# Side-chain substitutions in a minibinder against LSm8

The target is U6 snRNA-associated Sm-like protein LSm8 from Neocallimastigaceae.

Target sequence: MANLQDYVDQHISVITNDGRVIIGVLKGYDQATNIILEHSVERIFRPTEGVESSELGLHIIRGDNIAIVGQIDVEEDESIDWSLVQANPILPVNYNLK

Starting binder sequence: DKRKEQYKKIVRHFYNQFKANIELQVELKGLSEEQAEKLLQIAEQIYEQAYEMIEGAESEEEANEAFNEFIYELKSILR

Folding the sequences together gives this model.
Amino acid sequence: MANLQDYVDQHISVITNDGRVIIGVLKGYDQATNIILEHSVERIFRPTEGVESSELGLHIIRGDNIAIVGQIDVEEDESIDWSLVQANPILPVNYNLK
Amino acid sequence: DKRKEQYKKIVRHFYNQFKANIELQVELKGLSEEQAEKLLQIAEQIYEQAYEMIEGAESEEEANEAFNEFIYELKSILR
């Protein structure tokens, strides 16, 4: 079964608890699952415009802010025309649902 | 339409990411293989529902709603 060490130097996608989508190359991590991404890009979802890609470069994500983390299919990600995608921002994990 | 195709690709893309996360959670959080199988089955149902809603959407707003519902439901099964 894979662990974080197996993902080093691989493209991963992270969805944060506040709903950010960040994609980058995993360069490091610690025991608390704080991670360091290189060449990172944030995908910003907007309801009336296509998805914006914002380059963050070297970026650190705190382990307690990670909701979903996993390896991405780079070919599939590259096949998506994000400029055609219009969507509401992803809801934060801290939601007030009953 | 090209936008529906993109939404279907995106839903599949996030579904695959979620599956990878469950496998990692077995390694890190001590989920049993049996627990992971149940979560993956639920995630598949959520994915199939979202895919069908996007296919049947009559507007981009409906497809967007289906995508946002998909993400919401996936996040909720982690908790």

All structures and binding effects here are computed rather than measured, and would need confirming by experiment.

## Variant 1: N64→Q

Introducing N64→Q in the binder's third helix is predicted to leave binding intact. Asparagine hydrogen-bonds to target Q86 and N88 and rests against A87. The longer glutamine keeps the Q86 backbone bond and reaches the backbone of target P47 in place of N88, apparently an even trade. The starting design remains the running best.

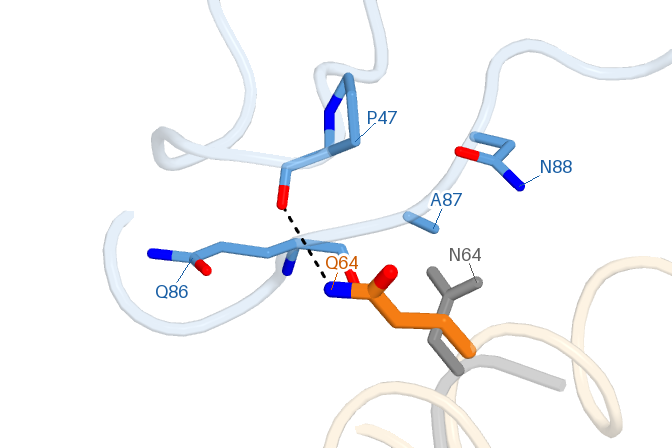
N64→Q beside target P47, Q86, A87 and N88, with the old side chain gray, the new one orange and target residues blue. Each close-up shows one of several predicted models, with close polar atoms joined by dashes; the text follows the consensus of the predictions, so the two can differ.

## Variant 2: L78→T

Predicted binding, given L78→T in the third helix, stays level. Leucine lies against target I68, which the shorter threonine only grazes, so this contact seems to contribute little in the starting design. L78 stays.

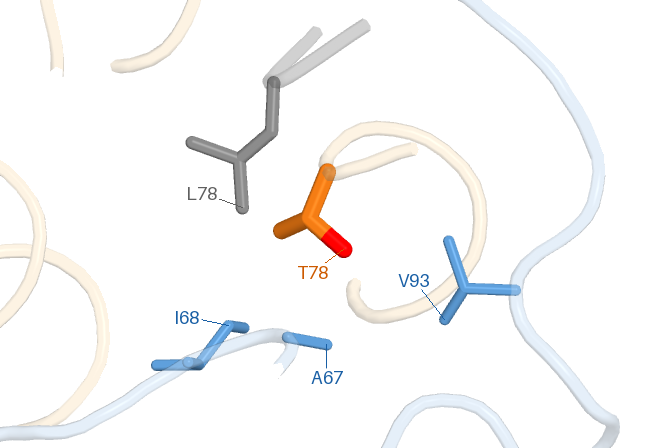
L78→T near target A67, I68 and V93.

## Variant 3: N21→S and S76→N

Incorporating N21→S in the first helix and S76→N in the third is expected to boost affinity. N21 sits against target I68, whereas serine lightly brushes I68, V69 and G70. Binder position 76, previously without a steady partner, now just reaches target V93 and N94, and binder K75 gains contact with target I15. Neither substitution can be credited alone, and both enter the running best.

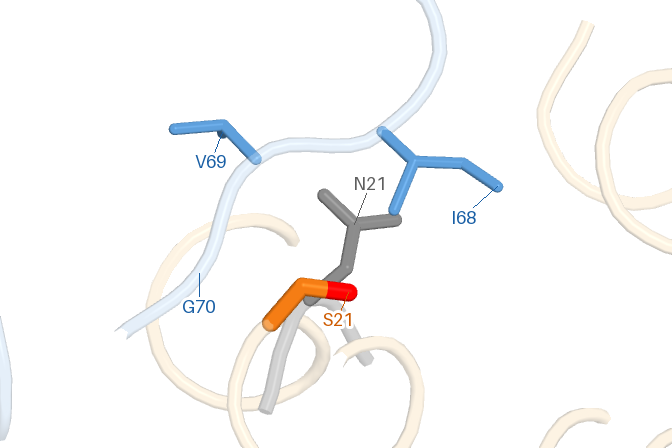
N21→S beside target I68, V69 and G70.

## Variant 4: K75→M

Introducing K75→M in the third helix raises predicted binding. Lysine touches target I15, A67 and V93 and hydrogen-bonds to the backbone of T16, N17 and L91. Methionine gives up those bonds and settles against target I15 and I68, while binder S21, L24 and L28 gain packing. This hydrophobic patch probably suits a flexible side chain with no charge to bury. M75 is carried forward.

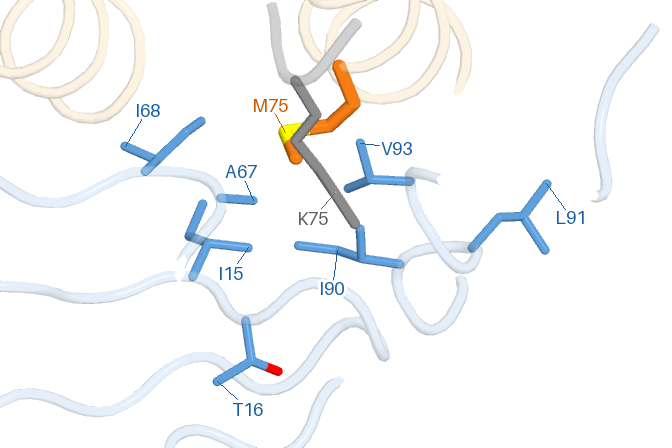
K75→M among target I15, T16, A67, I68, L91 and V93.

## Variant 5: H13→L and R79→N

Modelled binding, given H13→L in the first helix and R79→N at the C-terminus, rises sharply. Histidine hydrogen-bonds to target E76 and D77 and touches I80. Leucine loses the bonds but keeps those neighbours and adds I72 and W82, suggesting a site that rewards nonpolar packing despite its acidic residues.

At binder position 79, a bond to the target's V93 backbone gives way to packing against V93 and a bond to the N94 backbone. Binder Q25 also gains a hydrogen bond and packing with target Y95. The gain cannot be divided between the substitutions, and both join the running best.

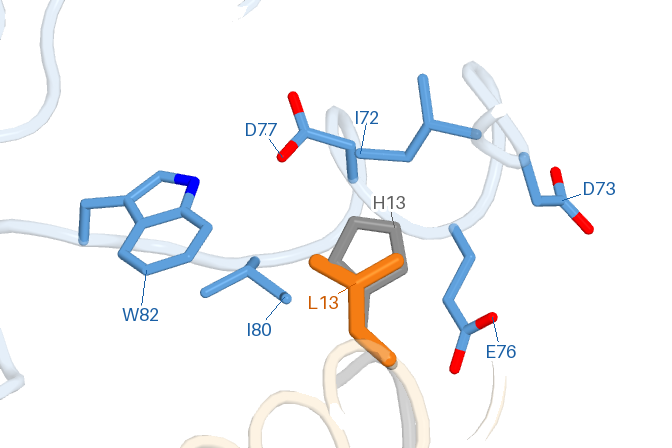
H13→L among target I72, E76, D77, I80 and W82.

## Variant 6: N68→E

Incorporating N68→E in the third helix is predicted to reduce affinity greatly. Glutamate keeps asparagine's contacts with target A87 and N88 and even adds a hydrogen bond to N88, so the local contacts do not explain the loss. The new charge may be costly, and farther away binder F14 loses target F45 while binder S21 loses packing with target I68 and V69. N68 stays.

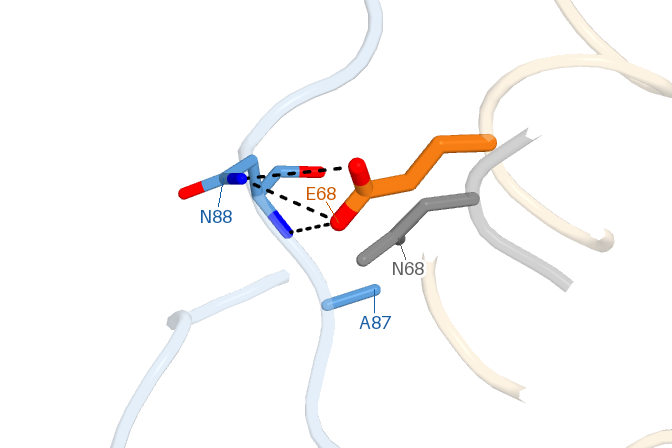
N68→E beside target A87 and N88.

## Variant 7: I10→V

Introducing I10→V in the first helix leaves computed binding about the same. Isoleucine touches target I80, W82 and V85. Valine, one carbon smaller, loses only V85, a contact that appears dispensable. The running best keeps I10.

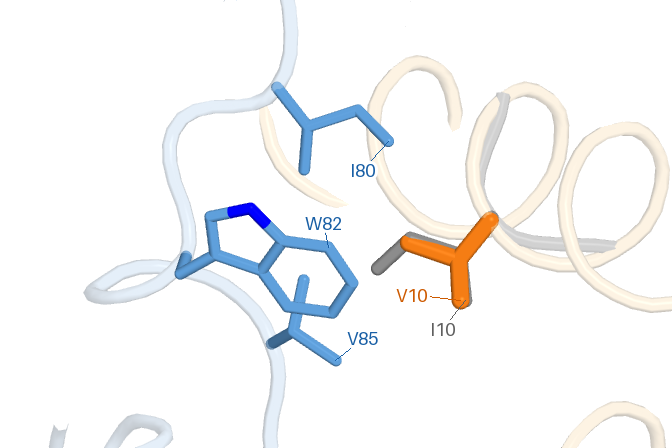
I10→V against target I80, W82 and V85.

## Variant 8: I10→V and N68→E

Predicted binding, given both I10→V and N68→E, drops steeply. Valine again loses target V85, glutamate again adds a bond to target N88, and binder Q25 parts from target Y95. The single variants point to N68→E as the likely cause. Neither substitution is kept.

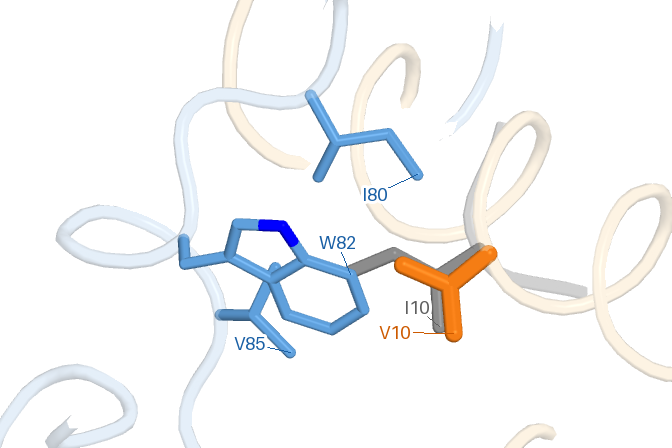
I10→V in the paired variant, with target I80, W82 and V85.

## Variant 9: A20→D

Incorporating A20→D in the first helix is expected to reduce affinity. Alanine only skims target V69, G70 and Q71. Aspartate gains a hydrogen bond to the Q71 backbone, but binder L13 and L24 lose target W82 and Y7, respectively. The bond probably cannot repay the lost packing and the cost of a larger, charged group near the target backbone. A20 stays.

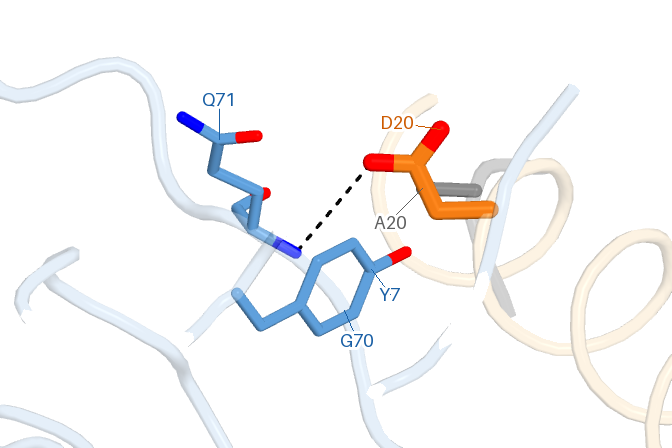
A20→D near target Y7, G70 and Q71.

## Variant 10: N64→Q

Introducing N64→Q into the current running best lowers predicted binding severely. The bond to the target's Q86 backbone shifts to P47, leaving only packing against Q86. Binder Y7 also loses target V85, and binder Q25 loses target Y95. The same substitution is neutral in the starting design, so its cost appears to depend on the surrounding interface. N64 is retained.

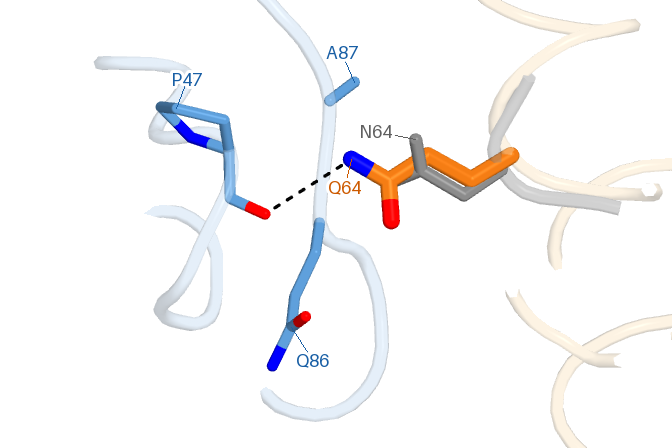
N64→Q beside target P47, Q86 and A87.

## Variant 11: A20→F

Computed binding, given A20→F, drops a long way. The ring adds glancing contacts with target A2 and Y7 to those alanine makes, but nestles nowhere. Contacts are gained elsewhere, so they offer no clear explanation. Together with the aspartate result, this suggests that the position suits a small residue, and alanine remains.

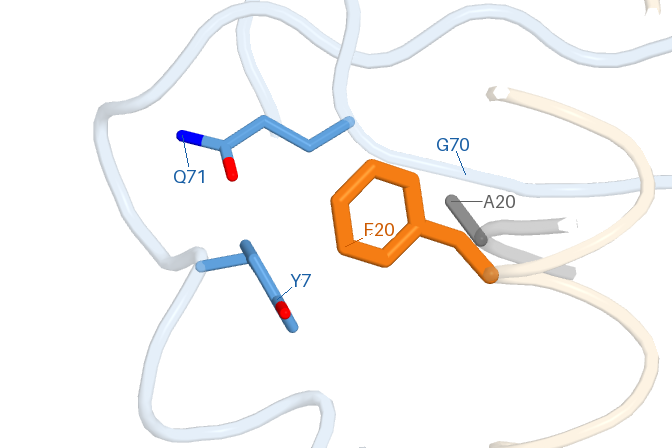
A20→F near target Y7, G70 and Q71.

## Variant 12: F14→Y

Incorporating F14→Y in the first helix is not expected to alter affinity appreciably. Phenylalanine lies against target I15, V21 and F45. Tyrosine keeps I15 and exchanges the others for packing and a hydrogen bond with target S13, while binder Q17 shifts toward target G70. Polar gains seem to balance hydrophobic losses, and F14 stays.

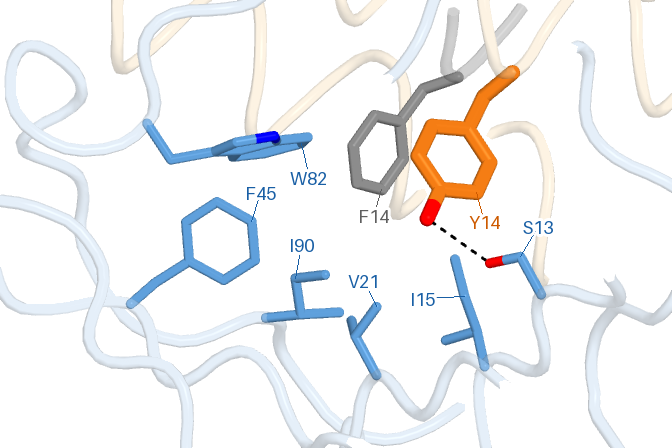
F14→Y among target S13, I15, V21 and F45.

## Variant 13: K2→R and N64→Q

Introducing K2→R, at the start of the first helix, with N64→Q is predicted to lower binding greatly. Arginine touches target L84 just as lysine does. Glutamine keeps the target Q86 backbone bond this time and adds P47, yet binder Q25 loses target Y95 and L97. N64→Q is the likelier cause, given its effect alone on this running best. Neither is adopted.

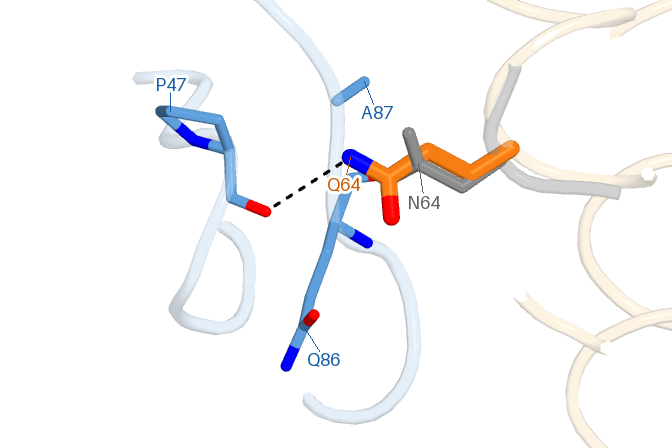
N64→Q in the paired variant, with target P47, Q86 and A87.

## Variant 14: A20→R and S21→F

Modelled binding, given A20→R and S21→F, drops sharply. Arginine meets target Q71 more fully than alanine does. Phenylalanine still touches target I68 and V69 but lacks the bond that serine makes to the V69 backbone in the running best. Binder Q25 loses target Y95 and L97, perhaps because the added bulk displaces the helix. Both substitutions are discarded.

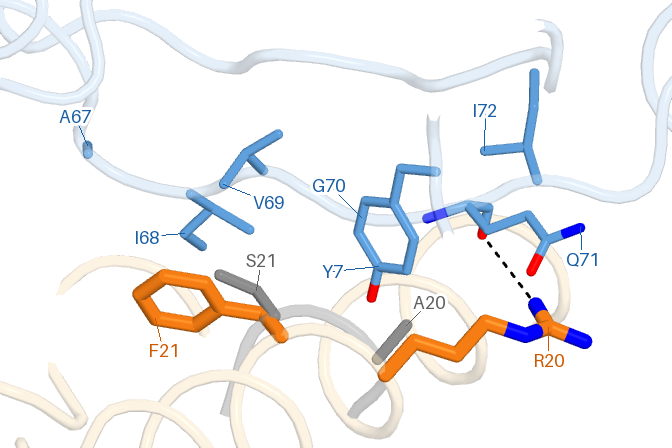
A20→R and S21→F along target I68, V69, G70 and Q71.

## Variant 15: F18→Y and S21→Y

Incorporating F18→Y and S21→Y in the first helix greatly reduces predicted affinity. Binder position 18 touches target I68 with either ring. Y21 bonds to the backbone of target A67 in place of V69, while binder F14 and Q25 lose target F45 and Y95, respectively. Bulk at position 21 is again a plausible cause, though it is not tested alone. The running best is unchanged.

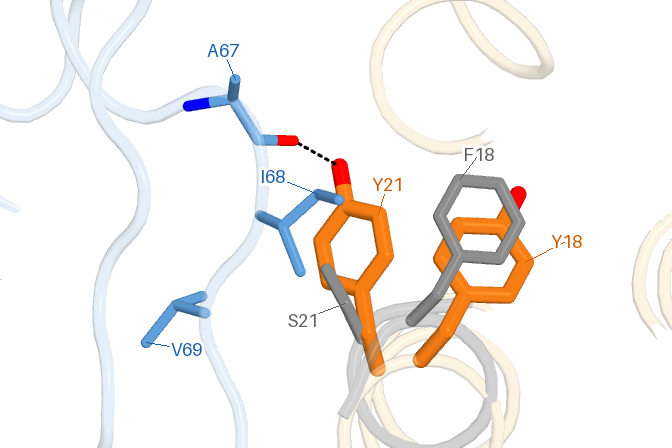
F18→Y and S21→Y beside target A67, I68 and V69.

## Variant 16: Q17→P and N68→D

Introducing Q17→P in the first helix and N68→D in the third is expected to lower binding severely. Proline forfeits glutamine's bond to the target S13 backbone and its contact with I68, and tends to distort helices. Aspartate loses target A87 and bonds to the N88 side chain instead of its backbone. Either could be responsible, and neither is kept.

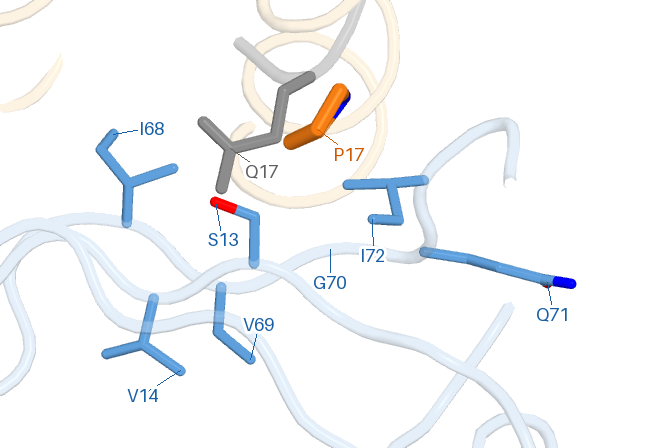
Q17→P near target S13, I68, G70 and I72.

## Variant 17: Q17→G

Predicted binding, given Q17→G, drops steeply. Glycine loses the target S13 bond and makes only faint contact along I68 to Q71. Binder L13 and Q25 also lose target W82 and Y95, respectively. Glutamine probably both anchors the helix to the target's strands and supports its fold better than glycine or proline. Q17 stays.

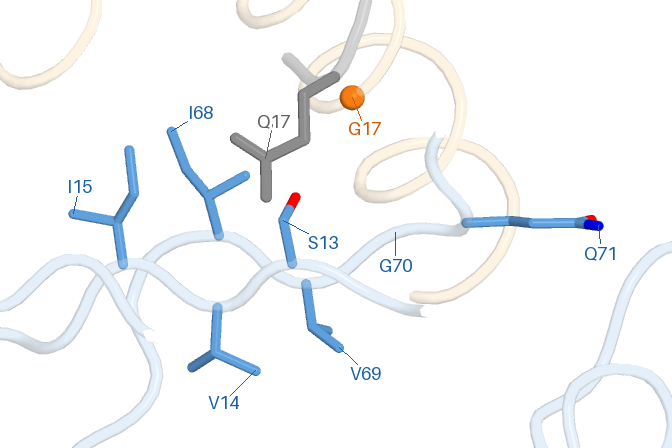
Q17→G near target S13, I68, V69, G70 and Q71.

## Variant 18: L28→Q and N79→V

Incorporating L28→Q in the first helix and N79→V at the C-terminus is predicted to reduce affinity greatly. Leucine rests on target A2, whereas glutamine only brushes N3 and L4. Valine keeps target V93 but loses asparagine's bond to the N94 backbone, and binder Q25 again leaves target Y95. The two effects cannot be separated, and neither substitution is retained.

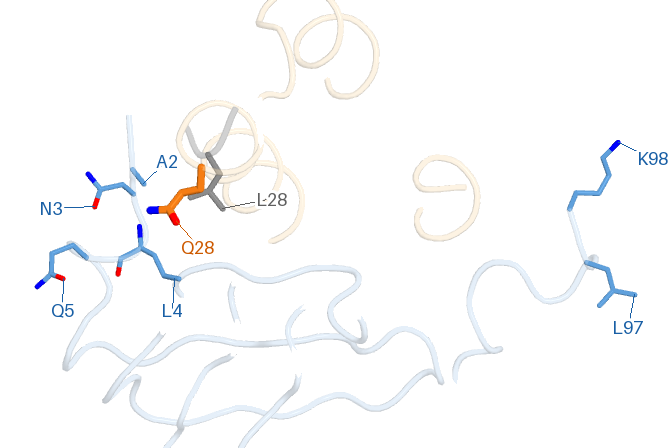
L28→Q near target A2, N3 and L4.

## The final design

The best design overall is variant 5, which carries H13→L, N21→S, K75→M, S76→N and R79→N and is predicted to bind far better than the start, with a confidently modelled interface.

Final binder sequence: DKRKEQYKKIVRLFYNQFKASIELQVELKGLSEEQAEKLLQIAEQIYEQAYEMIEGAESEEEANEAFNEFIYELMNILN

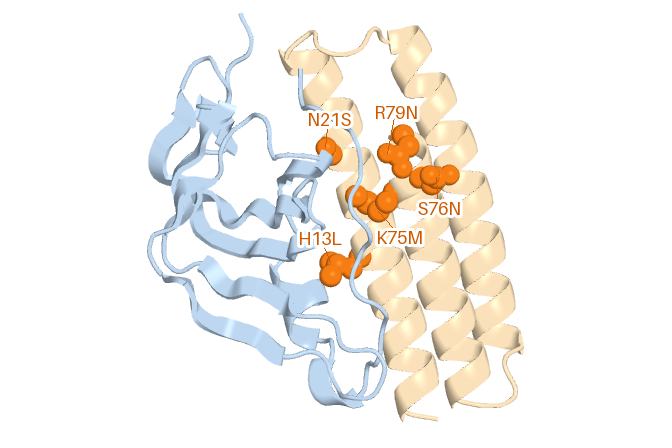
The final complex, with the target pale blue, the binder pale orange and side chains that differ from the start as orange spheres.

## What this target wants from a binder

The predictions favor nonpolar side chains over two target patches. Binder I10 and L13 cover the region around target I80 and W82, while binder F14, F18, M75 and L78 cover the strands around target I15 and I68. Valine at binder position 10 and tyrosine at 14 are tolerated without benefit.

Around these patches, they favor neutral polar residues that bond to the target backbone: binder Q17 to target S13, S21 to V69, N64 to Q86, N68 to N88 and N79 to N94. The contact between binder Q25 and target Y95 also looks worth preserving, since it disappears in most of the large predicted losses.

The predictions argue against large or charged residues at binder position 20, glycine at 17, glutamate at 68 and, in the improved interface, glutamine at 64. Aromatics at 21, proline at 17, aspartate at 68, glutamine at 28 and valine at 79 are suspect only from paired substitutions. An added hydrogen bond is no guarantee of better predicted binding, particularly when packing is lost elsewhere.